# Shaping a minibinder against a PemK/MazF family toxin

The target is a type II toxin-antitoxin system PemK/MazF family toxin from a Dehalococcoidia bacterium: MSIKNAFSRLGITGRKIQRGEVYLVADDLIILPKTRLPSKPDREPHESRPVLILQTNLDNDDPVYATILVAPLSRRVDLQDQRDFKLSAGQAGLEHDSIVQLGLTQPVLKIDLQGEALGRVDDITMNDIDAVLAANLGLIERPQPR

The starting design is a 66-residue minibinder: ESLEEQLDMIYRMFDNVKNHPRAEVLIEELIGELDDSPEGRELKRELRRLKREAKRRREARERRRR

The predicted pose of the binder on its target:
């Protein structure tokens, strides 16, 4: 069996992953700001966390590019700050309002995206997300309070 | 695809993932998909070498965090 076939069987090649889609990833694979690492080394029951795909489709479609840039979502909308975007329930198949934590954009492996996308954020909303992401990256000025 | 082309795909993948915490997991999954043909054994041999390099990189990162 060729290496190309191995990539395909693992979902690195030929899997349709598109920017703006939301996937589940095991929660313990996502780096979040915490005051401490878990103190217990055994595996907790696996919870999944939604992540928003932010990577360019050129890399999503690359047959040997195994990482994918994502932003985690949190239902703790009360924790929203200037780096986050509030995503309304119903977008991308989400049942609850969430914040997209664009300040925590990070690479996960394509093999760690679970199953099929829950859905896709609409283009108008993605434009607003892109503005926050661009501000977080210093590509545009963040709005100043008056 | 030639063996050379397949090795190039492996090296490009490794350059992408070499510092990711789960690089070793991905490499082991790839090893598990390959057969024991002469070509498959050569690809597995190289993947095992790269897995050891990923391990060395992870251990070096852990030392710097101390």

The site includes a helix near the target's N-terminus, where hydrophobic Ile3, Ala6, Phe7 and Leu10 lie beside charged Lys4 and Arg9. It extends across target residues Val64 to Thr67 and on to Pro107, Leu109, Ile111 and Asp112. The binder meets it with its first two helices and nearby loops.

Every verdict on binding here is a prediction drawn from a computed structure, and nothing is measured.

## 1. What do M9R, V17Y and H20P do?

This mutant is predicted to bind far worse than the start. In the binder's first helix, Met9 lies against target Ile3, Lys4, Phe7 and Val64, while Val17 only grazes the site. In the following loop, His20 hydrogen-bonds to the backbone of target Pro107. Arginine probably suits that greasy patch poorly, and proline cannot donate a hydrogen bond, but the mutant has no reliable modelled position to confirm either idea.

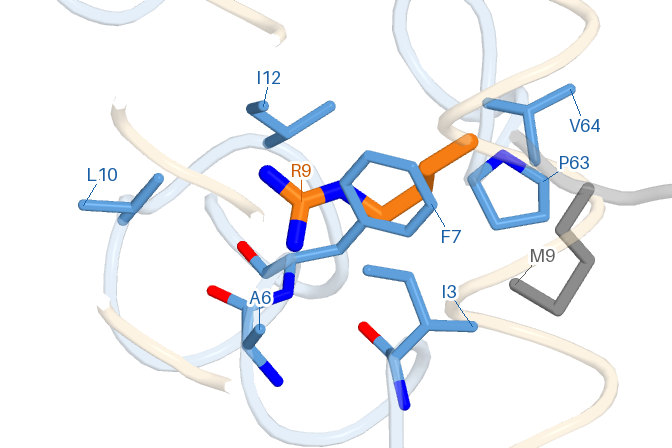
M9R is overlaid on the earlier pose near target Ile3, Phe7 and Val64, with the old side chain gray, the new one orange and target residues blue. These views use one predicted model apiece and draw its polar contacts as dashes; the text counts only contacts that most of the models share.

## 2. How does the binder fare with E1D and Q6H?

Predicted binding is improved, and this becomes the best design so far. At the binder's tip, Asp1 forms a salt bridge with target Lys4, which the longer glutamate only touched. In the first helix, His6 stays against target Ile3 but gives up glutamine's hydrogen bond to that residue's backbone and its contact with target Ser2. The new charge pair may outweigh these losses, though the mutations are not tested separately.

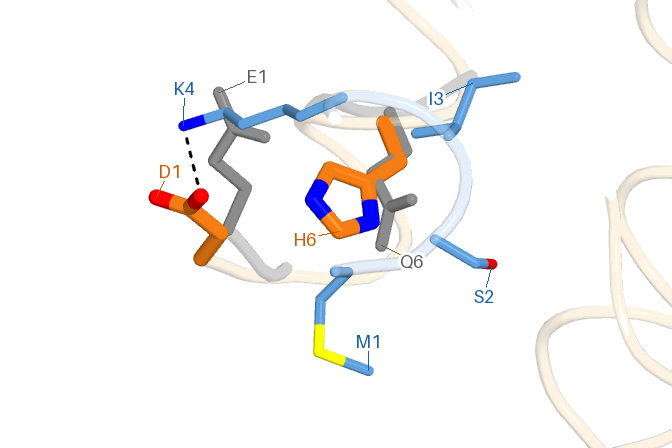
E1D and Q6H are shown with target Met1 through Lys4.

## 3. What follows from D1M, H6Q and E29A?

The mutant is less likely to bind, by the model. Binder Gln6 regains its hydrogen bond, and Ala29 in the second helix still meets target Leu10. Methionine, however, cannot keep the salt bridge to target Lys4, which again suggests that this pairing is useful.

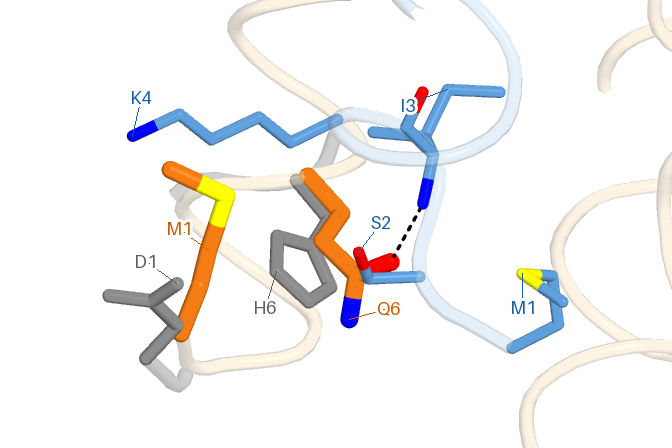
D1M and H6Q appear beside target Ser2, Ile3 and Lys4.

## 4. What happens with H6Q, N16H and V17I?

Predicted binding is greatly reduced. Asn16, in the binder's first helix, hydrogen-bonds to the backbone of target Ala66 and Thr67 and to the Thr67 side chain. Histidine keeps only the side-chain bond, and binder His20 loses target Pro107. New packing between binder Ile17 and target Ala66 apparently cannot compensate.

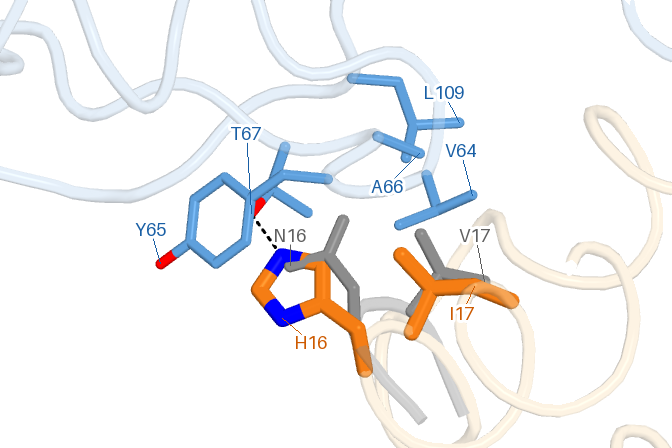
N16H and V17I are drawn with target Tyr65, Ala66 and Thr67.

## 5. How do N16G, V17T and L34Y compare?

They are predicted to diminish binding sharply. Glycine has no side chain to make the hydrogen bonds of binder Asn16, and His20 again lets go of target Pro107. These losses seem the likeliest cause, since binder Thr17 remains peripheral and Tyr34 still meets target Ile3.

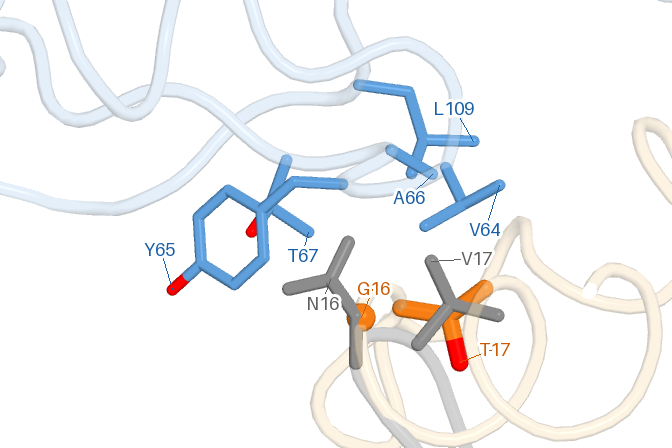
N16G and V17T are shown near target Ala66, Thr67 and Leu109.

## 6. What if N16H is paired with E29L?

The pair is predicted to bind much worse. Binder Leu29 touches target Leu10 as glutamate did, while His16 lacks the bonds to the backbone of target Ala66 and Thr67. Contact with target Pro107 also disappears. The resemblance to mutant 4 suggests that a ring cannot reproduce the fit of asparagine's compact amide.

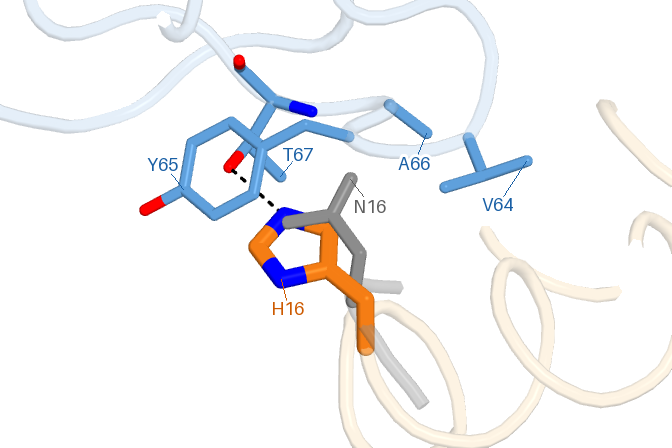
N16H appears with target Val64 through Thr67.

## 7. What is the effect of E29Q, E33L and L34V?

Together they are predicted to boost binding, and they join E1D and Q6H in the best design so far. In the binder's second helix, Leu33 gives up a salt bridge to target Arg9 but still rests against target Ala6, Arg9 and Leu10. Binder Leu33 and Asp35 now both touch target Met1 and form backbone-to-backbone hydrogen bonds with it, and binder Leu26 reaches target Ile12. Positions 29 and 34 keep their partners. Leucine plausibly suits this largely nonpolar face, although the credit is shared.

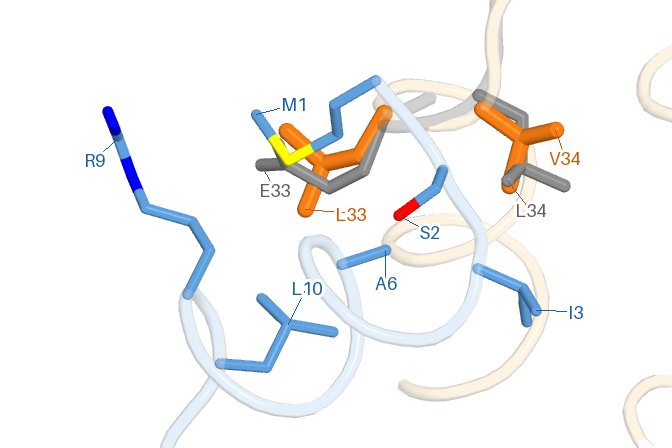
E33L and L34V are shown with target Met1, Ile3, Ala6, Arg9 and Leu10.

## 8. Where do I10V, R22K and L26I lead?

Predicted binding falls steeply, conservative as the mutations are. In the binder's loop, Lys22 keeps arginine's salt bridge to target Asp112 but loses target Leu29. Binder Ile26 trades target Ile12 for Leu109, and binder His20 leaves target Pro107, while position 10 stays on target Ile3. Shape seems to matter here as well as charge.

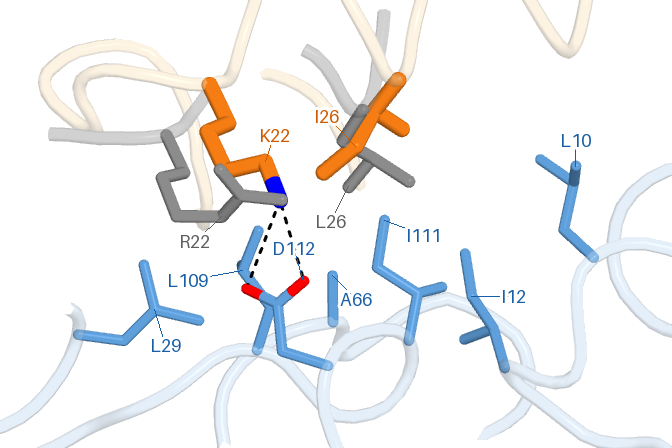
R22K and L26I appear among target Ile12, Leu29, Leu109 and Asp112.

## 9. What comes of N16D and R22Y?

By the model, this mutant is far less likely to bind. Binder Asp16 makes no lasting contact, and Tyr22 lies on target Val64 in a shifted pose, without the salt bridge to target Asp112. Removing both an amide hydrogen-bond donor and a positive charge may release the anchors that orient the binder.

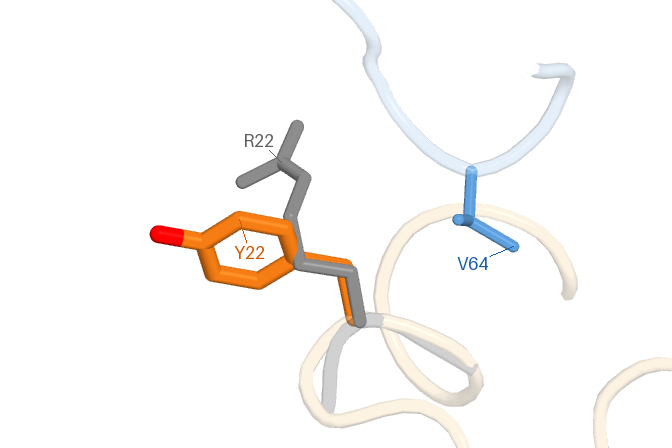
R22Y is shown by target Val64, with the old binder overlaid on the new pose.

## 10. How do I10M, R12M and D35A perform?

They are predicted to diminish binding greatly. The new methionines in the first helix preserve contact with target Ile3 and Val64. In the loop after the second helix, however, Ala35 loses target Met1, as does nearby Leu33. Aspartate may help hold this stretch in shape for backbone pairing.

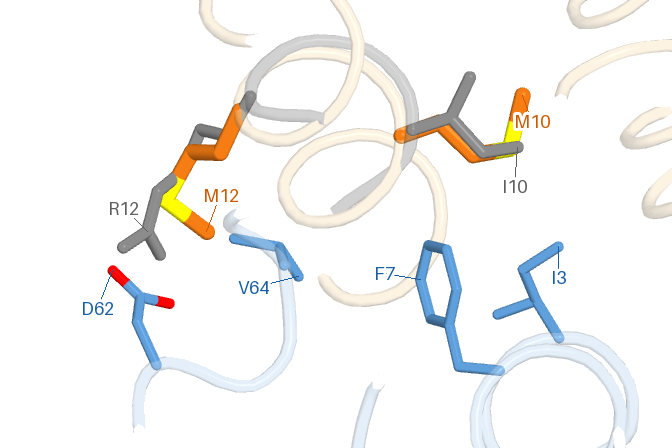
I10M and R12M are drawn with target Ile3, Phe7 and Val64.

## 11. What changes with D1E, Q29L and L33I?

The mutant is predicted to bind far worse. Binder Glu1 retains the salt bridge to target Lys4, and Leu29 stays on target Leu10. Backbone pairing with target Met1 vanishes, though, and binder Val34 leaves target Ile3. Isoleucine branches close to the backbone, which may disturb the end of the helix at position 33.

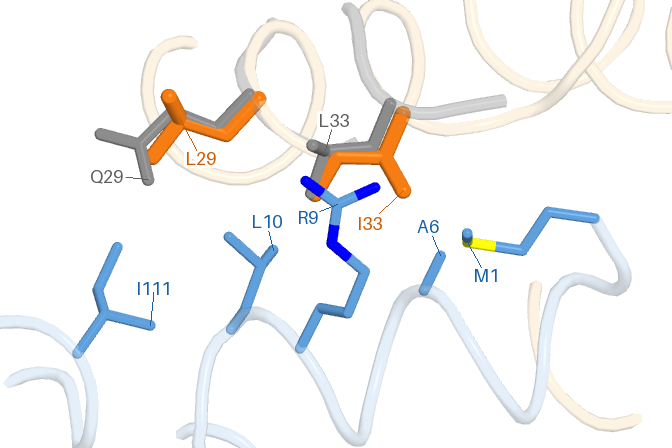
Q29L and L33I appear with target Met1, Ala6, Arg9 and Leu10.

## 12. What about M9Q, R22V and L30I?

Predicted binding is much reduced, and the mutant cannot be placed with confidence. Before mutation, Leu30 in the binder's second helix sits against target Ala6, Phe7 and Leu10. Altered branching there, polarity at position 9 and removal of the charge facing target Asp112 could each contribute.

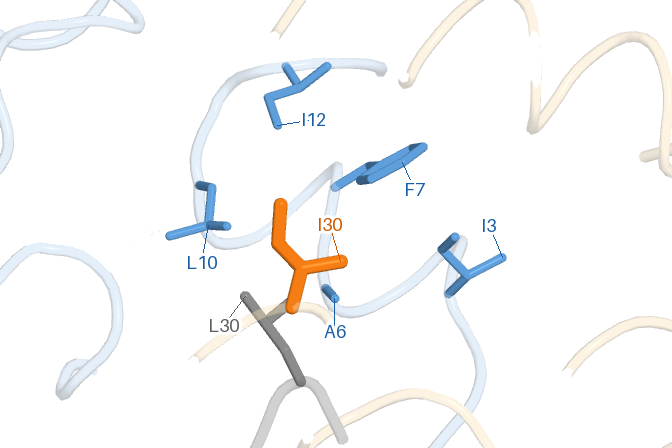
L30I is shown with target Ala6, Phe7 and Leu10.

## 13. How does the design respond to L26F, Q29F and D35K?

It becomes much less likely to bind, by the model. Binder Phe26 meets target Leu10 and Ala66 instead of Ile12 and Ile111, and binder Phe29 picks up target Ile111. Binder Lys35 only brushes target Met1, and Leu33 loses it. The bulky rings may displace the second helix, or the charge reversal may unsettle the loop.

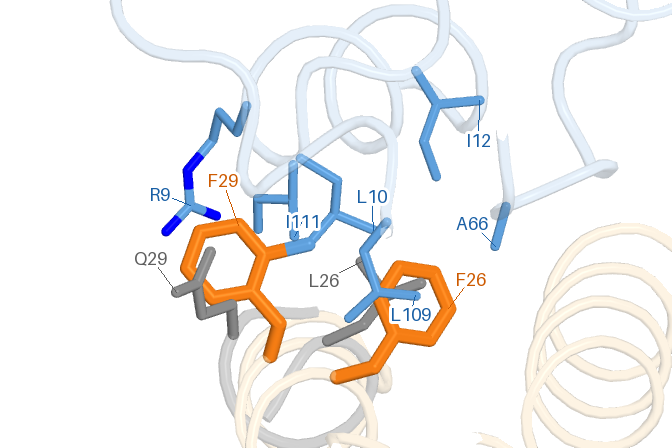
L26F and Q29F are drawn among target Leu10, Ile12, Ala66 and Ile111.

## 14. What do I10W, R12I and L26F bring?

They bring a large drop in predicted binding, with no trustworthy pose. In the best design so far, binder Ile10 touches target Ile3, Arg12 touches target Val64, and Leu26 touches target Ile12 and Ile111. Crowding by the new aromatic rings is a plausible but unconfirmed reason.

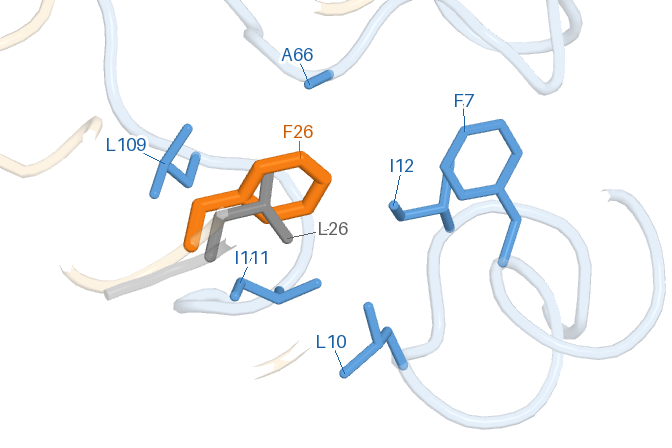
L26F appears near target Phe7, Ile12 and Ile111.

## 15. How do M9F, N16H and D35N turn out?

This combination is predicted to bind far worse. Binder Phe9 keeps methionine's partners and adds target Ile3. Yet His16 again lacks asparagine's bonds to the target backbone, binder His20 loses target Pro107, and Asn35 scarcely reaches target Met1. Extra packing appears not to replace these polar contacts.

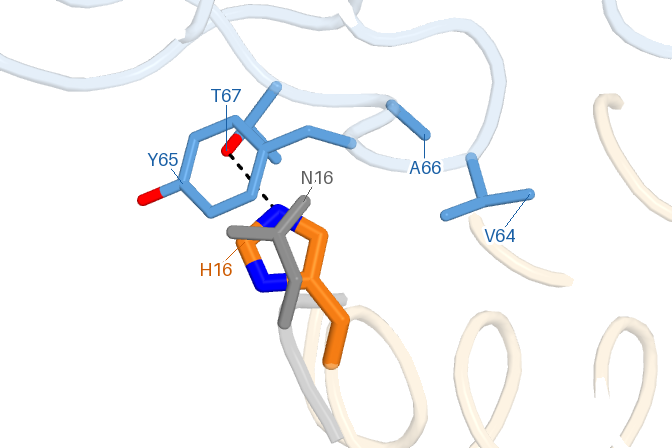
N16H is shown beside target Tyr65, Ala66 and Thr67.

## 16. What results from M13W and L26Q?

Binding is far less likely, by the model, which finds no dependable arrangement. Met13, in the binder's first helix, normally rests on target Phe7, where tryptophan may be too large. Glutamine at position 26 would also put a polar group against hydrophobic target Ile12 and Ile111.

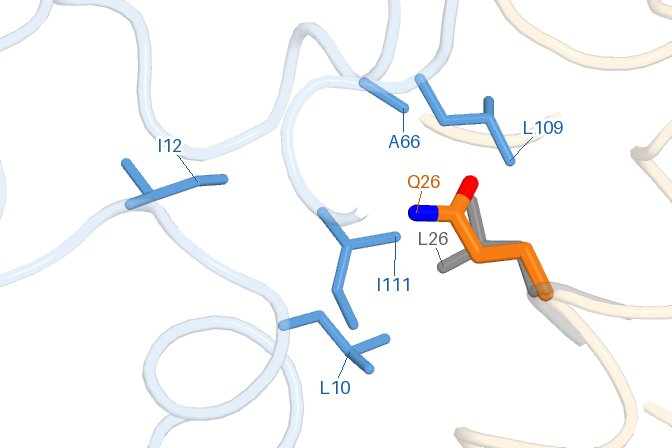
L26Q is drawn with target Leu10, Ile12 and Ile111.

## 17. What happens with L33F, V34M and D35E?

Predicted binding is sharply reduced. Binder Phe33 keeps target Ala6 and Leu10 but loses target Met1 and Arg9, while Met34 stays on target Ile3. Binder Glu35 still hydrogen-bonds to target Met1, though no longer backbone to backbone, and His20 loses target Pro107. Larger side chains at this end may change how the whole binder sits.

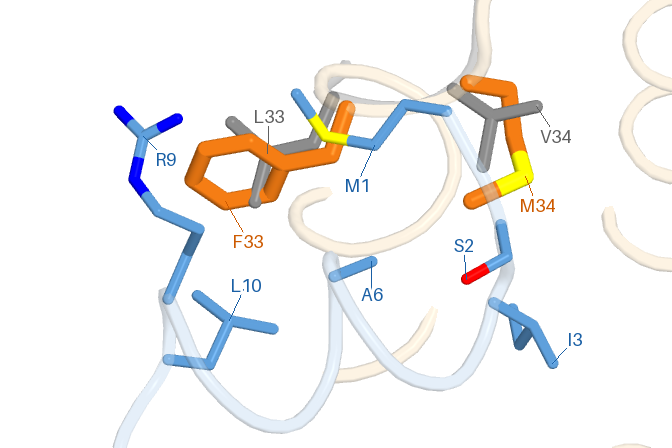
L33F and V34M appear with target Met1, Ile3, Ala6 and Leu10.

## 18. How do M13Q and N16G fare?

They are predicted to diminish binding severely. The mutant's placement is uncertain, so any explanation rests on the old contacts. Glutamine offers target Phe7 a more polar partner than methionine, and glycine removes the amide that engages target Ala66 and Thr67 while possibly loosening the helix.

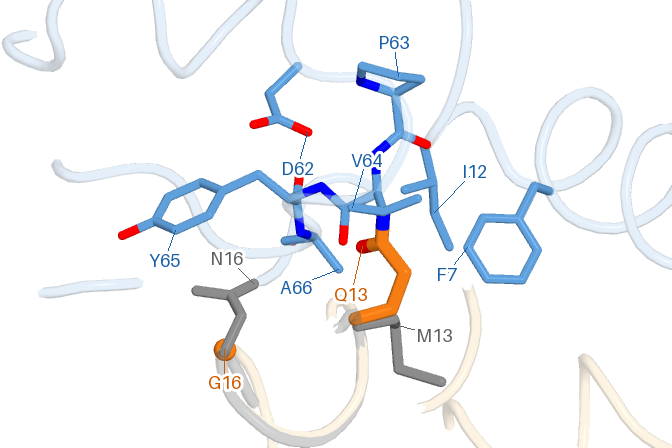
M13Q and N16G are overlaid on the earlier pose near target Phe7, Tyr65 and Ala66.

## 19. What is the effect of M9D and V17K?

The mutant is predicted to bind much worse and has no convincing pose. Binder Asp9 would face target Phe7 and Val64, and Lys17 would lie near target Ala66 and Leu109. Stripping water from charges in such nonpolar surroundings is probably costly.

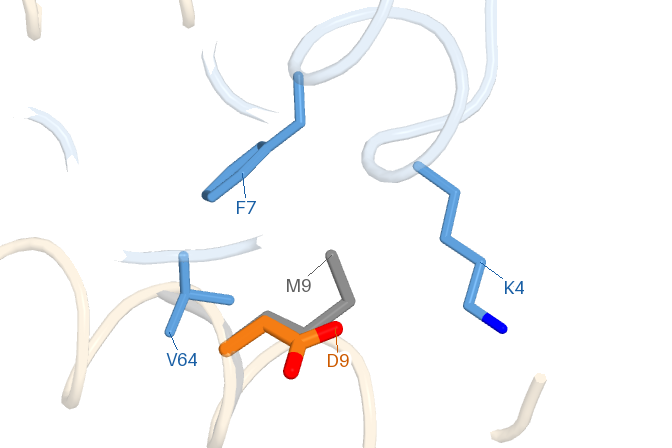
M9D is overlaid on the earlier pose beside target Lys4, Phe7 and Val64.

## Which design is best overall?

Mutant 7, carrying E1D, Q6H, E29Q, E33L and L34V, is predicted to bind far better than the start, and its interface is modelled with confidence.

Its sequence is: DSLEEHLDMIYRMFDNVKNHPRAEVLIEQLIGLVDDSPEGRELKRELRRLKREAKRRREARERRRR

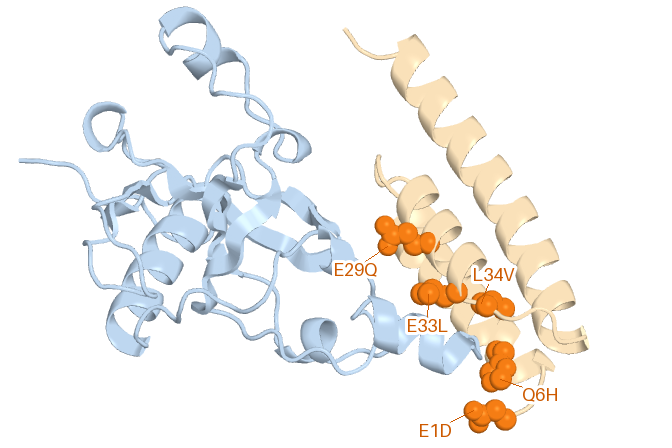
The final complex shows the target in pale blue and the binder in pale orange, with side chains that differ from the start as orange spheres.

## What does this target want from a binder?

The predictions favor moderately sized hydrophobic side chains against the target's N-terminal helix and its neighbours. Binder Met9, Met13 and Leu30 cover target Phe7, Ile10 and Val34 meet target Ile3, Leu26 spans target Ile12 and Ile111, and Leu33 lies on target Ala6 and Leu10.

Around that core they favor precise polar contacts: a small amide at binder position 16 for target Ala66 and Thr67, histidine at 20 for the backbone of target Pro107, arginine at 22 for target Asp112, and aspartate at 1 for target Lys4. They also favor backbone pairing of binder Leu33 and Asp35 with target Met1.

Because the mutations come in groups, the lessons for single positions remain inferences. The predictions argue against charged or polar residues in the core, bulky aromatics in place of its aliphatic side chains, replacing binder Asn16, and even conservative swaps that loosen the hold on target Met1 or Pro107.